Mutating a helical minibinder against a TY-Chap domain protein

The starting design is a 74-residue minibinder that lays its first helix across the strands of its target, a TY-Chap N-terminal domain-containing protein from an Actinomycetes bacterium. Its second helix rests against neighbouring loops.

Target sequence: MESTIFEYLASRKGKQFTIESLSNVYTGIYFQGYSEPGGYITVEAASNISVKPPLDADNRKGLIKIGWEPPSDGLPNFIKFLDLKESENAEIAKLFVETLQDGYKLEIGTFKVEV

Starting binder: SRKIRRMVLRMILSLLRIKRLVRKVRQDPNASEEAKEAVKNEKKNLISVVKKHIKKHPDAKEELEKILKEVKAL

Computed backbone of the complex, before any changes:
């Protein structure tokens, strides 16, 4: 799982990426990223505008504990601002797997990623 | 400032998400009416949010107006 995300991020080109997650629990889980010069990357994680069934308080607590900022500025998704100069694809891959397991509370082996 | 840049980045990500949703709806001949209406509502929300922040942050106006133009064209 983590290596699959890492390999995708390492092989992609351009500033923007999207990764969808498929599971037997939720539809509509995705991550998006946008890169800027100097190793700055902004990532977002799907919230209840797309995720079905809706995320509950334990999901939100887990996302916040990982360091996701909750929706603000009138926009719906969780966001994280990253300053990654080295190993940035590995750190992003690790973050997304941790988010699936500890934020969305998915069990290892019950979810897949699509690129 | 960094706060203003972060606000702009949130709007860029929202625009990119909406672009993806529009593409999915246009490419799917079986797209449901609920999916089409959801995209329409997402566009209206982003337009409203961007217009509000242009008024609040004239120093980000140029970049926010580019976002506004793009979402209106979707």
């Amino acid at each position: 799982m983590e290596s699959t995300i890492f390999e995708y991020l390492a092989s992609r080109k351009g500033k923007q990426f999207t990764i969808e997650s498929l599971s037997n629990v939720y539809t509509g889980i995705y991550f998006q990223g946008y890169s800027e010069p100097g190793g700055y990357i902004t990532v977002e994680a799907a919230s209840n505008i797309s995720v079905k069934p809706p995320l509950d308080a334990d999901n939100r607590k887990g996302l916040i504990k990982i360091g996701w900022e909750p929706p603000s500025d009138g926009l719906p998704n969780f966001i994280k601002f990253l300053d990654l100069k080295e190993s940035e694809n590995a750190e992003i891959a690790k973050l997304f797997v941790e988010t699936l397991q500890d934020g969305y509370k998915l069990e290892i082996g019950t979810f897949k990623v699509e690129v | 400032s960094r706060k203003i840049r972060r606000m702009v980045l949130r709007m860029i990500l929202s625009l990119l998400r909406i672009k993806r949703l529009v593409r999915k709806v246009r490419q799917d001949p079986n797209a449901s009416e609920e999916a089409k209406e959801a995209v329409k509502n997402e566009k209206k929300n982003l337009i409203s949010v961007v217009k509000k922040h242009i008024k609040k942050h004239p120093d980000a106006k140029e970049e926010l107006e580019k976002i506004l133009k793009e979402v209106k064209a979707l």

The binder's Leu9, Ile12, Leu13 and Leu16 cover the area around the target's Tyr34, while its Arg5, Arg10, Arg20 and Lys24 pair with surrounding acidic residues. All structures and binding outcomes here are computed predictions, not measurements. Each round mutates the parent sequence, the best design so far. Mutated residues always belong to the binder, and the partners they touch belong to the target.

Round 1 changes arginine 17 to histidine and asparagine 45 to glutamate. Arg17 lies against Tyr30 and hydrogen bonds to it, while Asn45 bonds to the backbone of Gly74. Predicted binding is stronger, and both mutations are kept. His17 preserves the bond to Tyr30 and reaches Ile49 and Pro76, whereas Glu45 only grazes Gly74. The compact ring may fit better beside these loops, though the two effects cannot be separated.

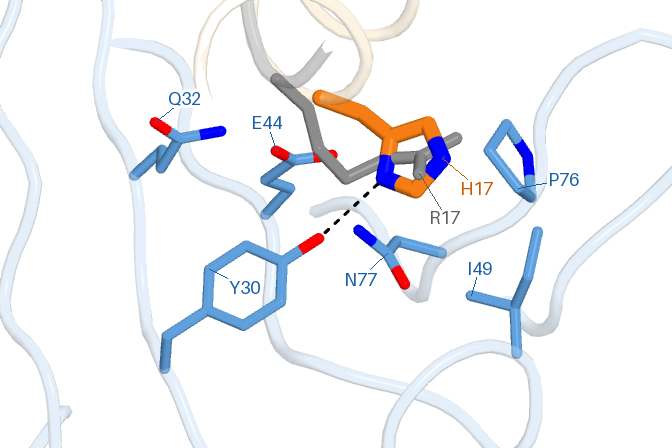
Arginine 17 to histidine near the target's Tyr30, Ile49 and Pro76, with the old side chain gray, the new one orange and target residues blue. Dashes in these pictures mark polar contacts in a single prediction; a bond that most other predictions lack is treated as absent in the text.

Round 2 changes leucine 9 to isoleucine, serine 14 to phenylalanine and glutamate 42 to glutamine. Leu9 touches Tyr34, Glu36 and Phe81, Ser14 bonds to the Gly74 backbone, and Glu42 brushes Ile49. The variant is predicted to bind more tightly and becomes the parent sequence. The binder shifts, Ile9 trades Phe81 for Thr42, and Gln42 bonds to the Ile49 backbone. Phe14 covers Ile49 and Pro76, and burying this nonpolar patch plausibly contributes to the gain.

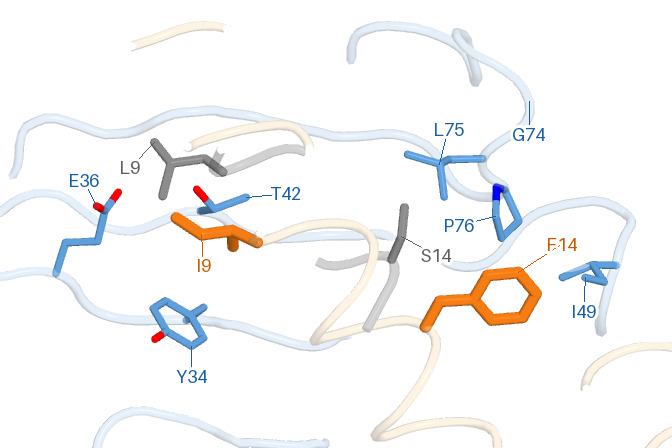
Leucine 9 to isoleucine and serine 14 to phenylalanine, with the target's Tyr34, Thr42, Ile49 and Pro76.

Round 3 tries isoleucine 9 to phenylalanine, arginine 10 to valine and phenylalanine 14 to tyrosine. Ile9 touches Tyr34, Glu36 and Thr42, Arg10 bonds to Ser72 and pairs with Asp73, and Phe14 covers Ile49 and Pro76. Predicted binding is far weaker, so the parent sequence stays. No reliable placement emerges. Valine cannot replace arginine's polar bonds, but either enlarged side chain could also be responsible.

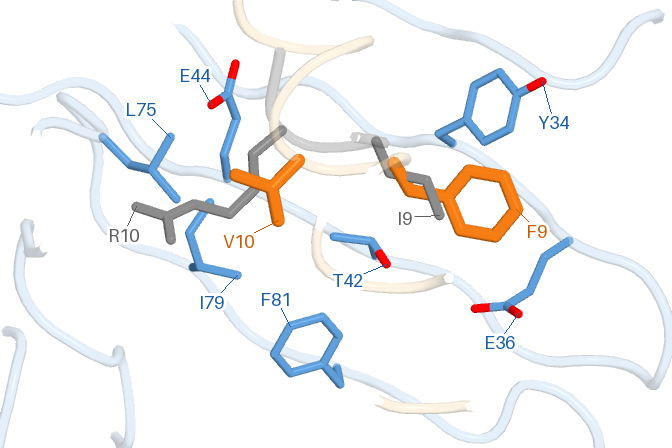
Arginine 10 to valine and isoleucine 9 to phenylalanine, with the target's Tyr34, Leu75 and Ile79.

Round 4 changes isoleucine 9 to methionine and arginine 20 to proline. Ile9 sits by Tyr34, while Arg20 touches Thr18 and forms a salt bridge with Glu20. This is expected to be a much weaker binder and is dropped. Its position on the target is uncertain. Proline removes a charge and lacks the backbone hydrogen a helix needs, making it the likelier cause.

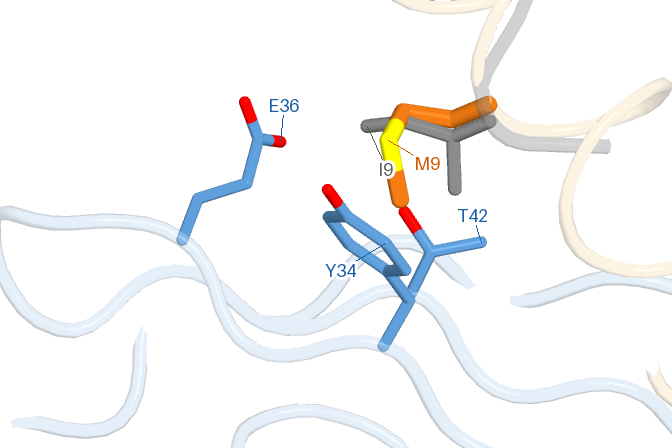
Isoleucine 9 to methionine, laid onto the earlier pose beside the target's Tyr34, Glu36 and Thr42.

Round 5 combines arginine 6 to histidine, isoleucine 9 to leucine and glutamine 42 to glutamate. Arg6 rests on Phe81, Ile9 reaches Thr42, and Gln42 bonds to the Ile49 backbone. The variant is predicted to bind more weakly and is set aside. His6 and Leu9 both touch Phe81, but Glu42 loses the backbone bond, and the binder's Arg10 switches from the target's Asp73 to Glu69. A looser hold on the loops may explain the decline.

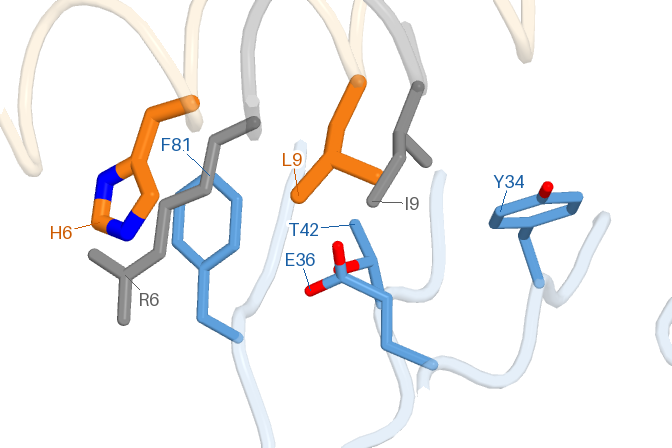
Isoleucine 9 to leucine and arginine 6 to histidine, with the target's Tyr34, Thr42 and Phe81.

Round 6 changes methionine 11 to isoleucine, phenylalanine 14 to glutamine and histidine 17 to arginine. Met11 touches Leu75, Phe14 covers Ile49 and Pro76, and His17 meets Tyr30. Predicted binding is weaker, and none is kept. Ile11 and Arg17 retain those partners, while Gln14 bonds to Glu44 but leaves Ile49. The new hydrogen bond probably does not repay the lost nonpolar cover.

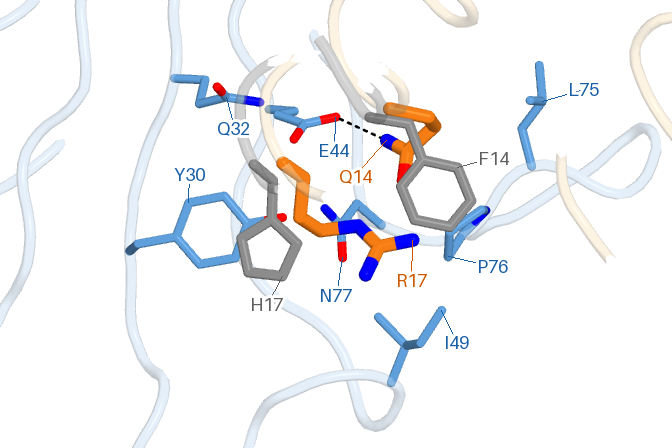
Histidine 17 to arginine and phenylalanine 14 to glutamine, with the target's Tyr30, Glu44, Ile49 and Pro76.

Round 7 tries arginine 6 to methionine and methionine 7 to tryptophan. Arg6 lies on Phe81, and Met7 just reaches Leu75. Predicted binding is essentially unchanged, so the parent sequence stands. Met6 touches Thr42 and Phe81, and Trp7 bonds to Asp73. Added contacts evidently need not bring a predicted gain.

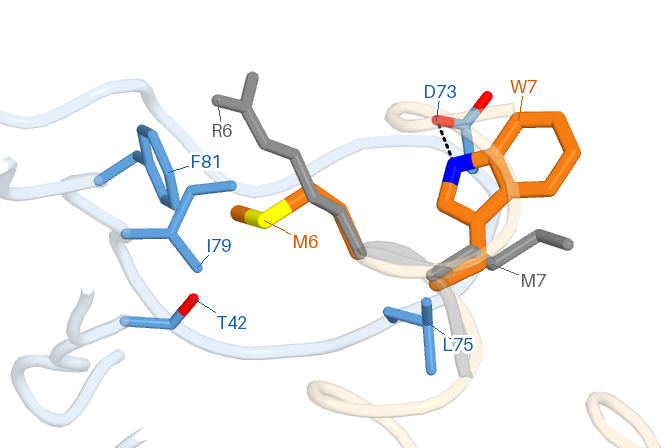
Arginine 6 to methionine and methionine 7 to tryptophan, with the target's Thr42, Asp73 and Phe81.

Round 8 changes arginine 5 to lysine and leucine 13 to lysine. Arg5 pairs with Glu36, while Leu13 nestles among Gln32, Tyr34 and Glu44. The variant is predicted to bind far more weakly and is discarded. It has no dependable pose to inspect. Since position 5 keeps its charge, the likelier cost is burying a charged lysine at the centre of the interface.

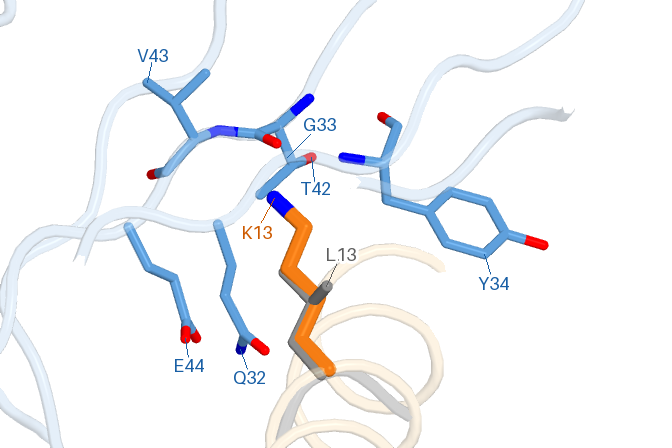
Leucine 13 to lysine, laid onto the earlier pose among the target's Gln32, Tyr34 and Glu44.

Round 9 changes histidine 17 to tryptophan and valine 50 to isoleucine. His17 touches Tyr30, and Val50 has no lasting contact with the target. The result is expected to be a stronger binder and becomes the parent sequence. Trp17 spans Thr18, Glu20 and Tyr30 and makes a backbone hydrogen bond with Gln32. Its broader ring probably covers the strands better, although Ile50, still without a steady target partner, could help within the binder.

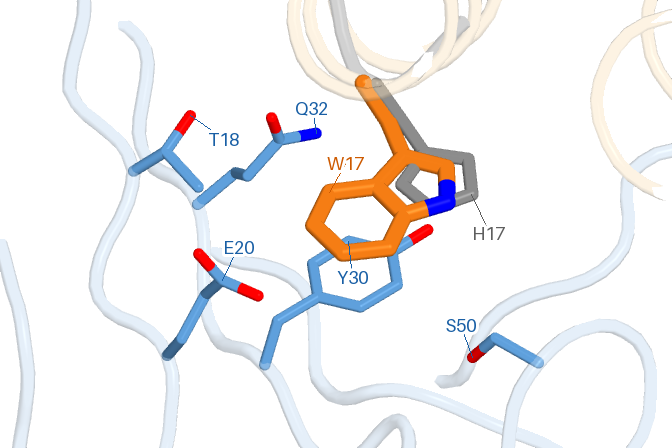
Histidine 17 to tryptophan, with the target's Thr18, Glu20, Tyr30 and Gln32.

Round 10 combines leucine 13 to phenylalanine, glutamate 34 to glutamine and glutamate 45 to alanine. Leu13 touches Gly33, Tyr34 and Glu44, the binder's Glu34 pairs with Lys52, and Glu45 skims Ile49 and Gly74. Predicted binding is weaker, and the mutations are dropped. Phe13 touches more of the strands, but the Lys52 salt bridge disappears, as does the one from the binder's Arg10 to Asp73. These losses may outweigh the extra packing.

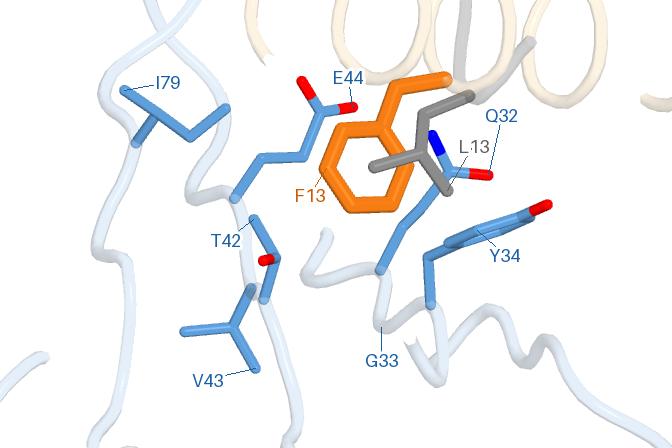
Leucine 13 to phenylalanine, with the target's Gln32, Tyr34, Thr42, Glu44 and Ile79.

Round 11 changes phenylalanine 14 to glutamine and tryptophan 17 to arginine. Phe14 covers Ile49 and Pro76, and Trp17 spans Thr18, Glu20 and Tyr30. The variant is predicted to bind much more weakly and is not kept. Gln14 again gives up Ile49 for a bond to Glu44, and Arg17 touches only Tyr30. Removing both rings likely uncovers too much of the target's surface.

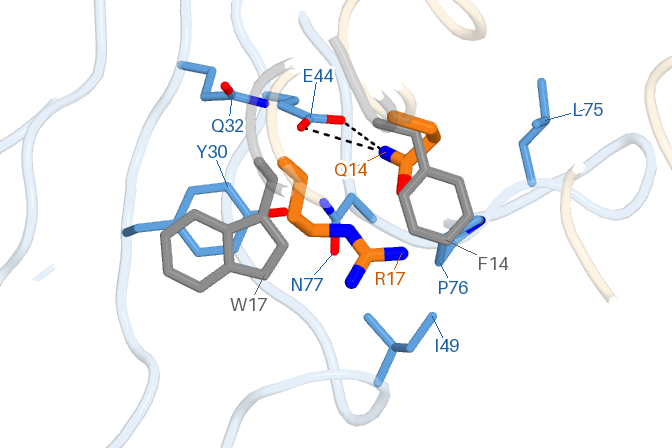
Tryptophan 17 to arginine and phenylalanine 14 to glutamine, with the target's Tyr30, Glu44, Ile49 and Pro76.

Round 12 tries isoleucine 9 to phenylalanine and leucine 16 to valine. Ile9 meets Tyr34, Glu36 and Thr42, and Leu16 leans on Gln32. This is expected to be a weaker binder, so the parent sequence stays. Phe9 reaches Pro37 instead of Thr42, Val16 meets the target's Gln16 instead of Gln32, and the binder's Trp17 loses its bond with Gln32. Either size change may unsettle the helix.

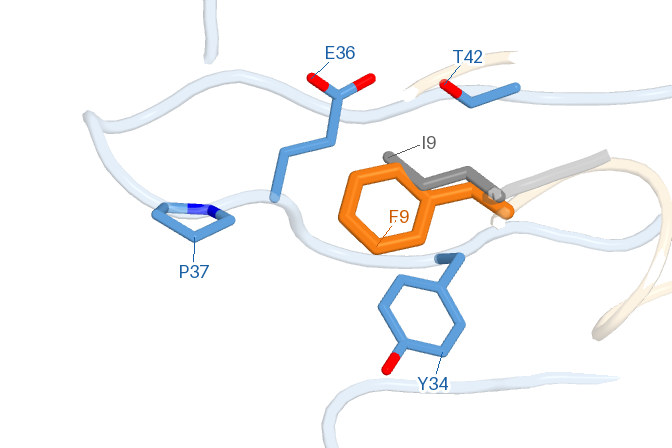
Isoleucine 9 to phenylalanine, with the target's Tyr34, Glu36, Pro37 and Thr42.

Round 13 changes isoleucine 9 to leucine and tryptophan 17 to arginine. Ile9 sits by Tyr34 and Thr42, and Trp17 covers Thr18, Glu20 and Tyr30. Predicted binding is far weaker, and neither is kept. Leu9 retains the same partners, while Arg17 touches Tyr30 and pairs with Glu20 but leaves Thr18. Together with round 11, this suggests that arginine cannot replace the broad ring, even when it forms a salt bridge.

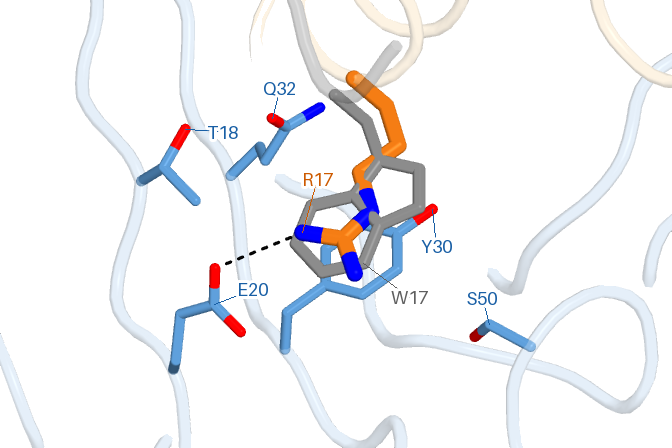
Tryptophan 17 to arginine, with the target's Thr18, Glu20 and Tyr30.

Round 14 changes arginine 6 to lysine and phenylalanine 14 to valine. Arg6 rests on Phe81, and Phe14 on Ile49 and Pro76. The variant is predicted to bind more weakly and is set aside. Lys6 still touches Phe81, but Val14 reaches only Pro76. Position 14 seems to need size as well as nonpolar character.

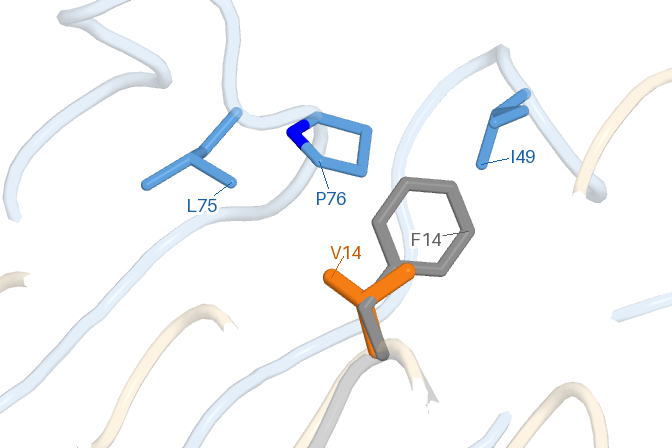
Phenylalanine 14 to valine, with the target's Ile49, Leu75 and Pro76.

Round 15 combines phenylalanine 14 to histidine, arginine 20 to tyrosine and lysine 24 to phenylalanine. Phe14 covers Ile49 and Pro76, Arg20 and Lys24 both pair with Glu20, and Arg20 also bonds to the Val115 backbone. This is expected to be a far weaker binder and is discarded. It cannot be placed with confidence. Losing both positive partners of Glu20 is a plausible cause, perhaps compounded by the more polar ring at position 14.

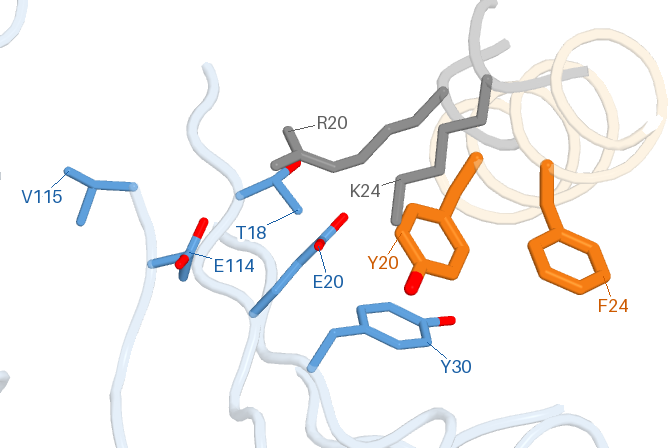
Arginine 20 to tyrosine and lysine 24 to phenylalanine, with the target's Thr18, Glu20 and Val115.

Round 16 changes leucine 13 to histidine and histidine 53 to asparagine. Leu13 lies against Gly33, Tyr34 and Glu44, and His53 bonds to the Asp73 backbone. Predicted binding is much weaker, and the parent sequence stands. The binder shifts, His13 bonds to Glu44 and the Thr42 backbone, and Asn53 has no steady partner. Burying a polar ring may cost more than its bonds return, though the lost loop contact could also matter.

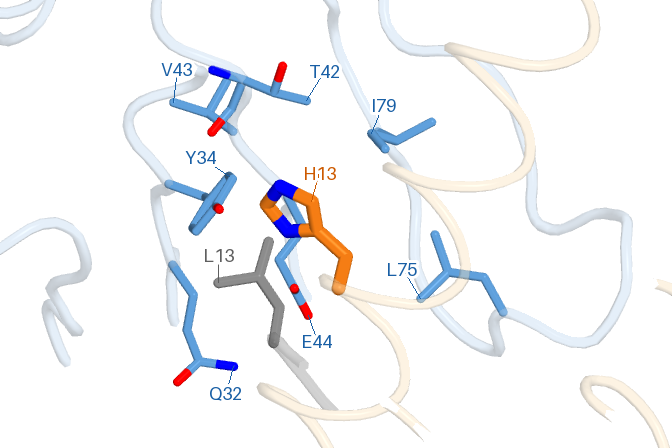
Leucine 13 to histidine, with the target's Tyr34, Thr42 and Glu44.

The best design comes from round 9 and differs from the start at Ile9, Phe14, Trp17, Gln42, Glu45 and Ile50. It is predicted to bind far more tightly than the starting design, with a confidently modelled interface.

Final binder: SRKIRRMVIRMILFLLWIKRLVRKVRQDPNASEEAKEAVKNQKKELISVIKKHIKKHPDAKEELEKILKEVKAL

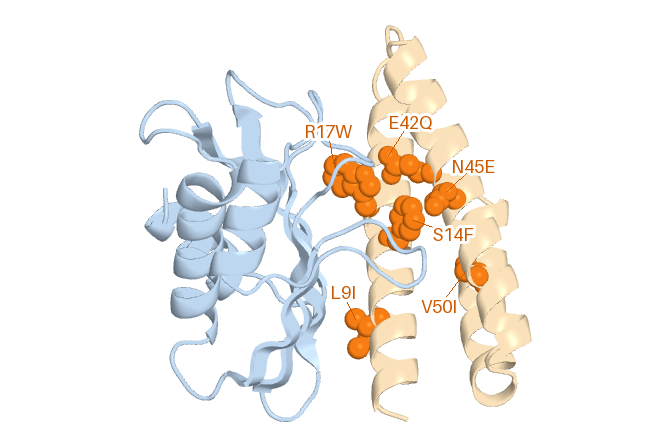
The final complex, with the target pale blue, the binder pale orange and side chains that differ from the start as orange spheres.

For this target, the predictions favor a first helix with a nonpolar centre and positive flanks. The centre has medium aliphatic side chains at binder positions 9 and 13 beside the target's Tyr34, phenylalanine at 14 over its Ile49 and Pro76, and tryptophan at 17 across its Thr18, Glu20 and Tyr30. On the flanks, the binder's Arg5 pairs with the target's Glu36, Arg10 with its Asp73, and Arg20 and Lys24 with its Glu20. The second helix holds the target's loops through binder residues Glu34, Gln42, Val49 and His53.

Because the mutations come in groups, these preferences remain inferences. The predictions disfavor polar or charged residues at 13, small or polar ones at 14, arginine at 17, phenylalanine at 9, proline within the first helix, and loss of the positive charges facing the target's Asp73 and Glu20.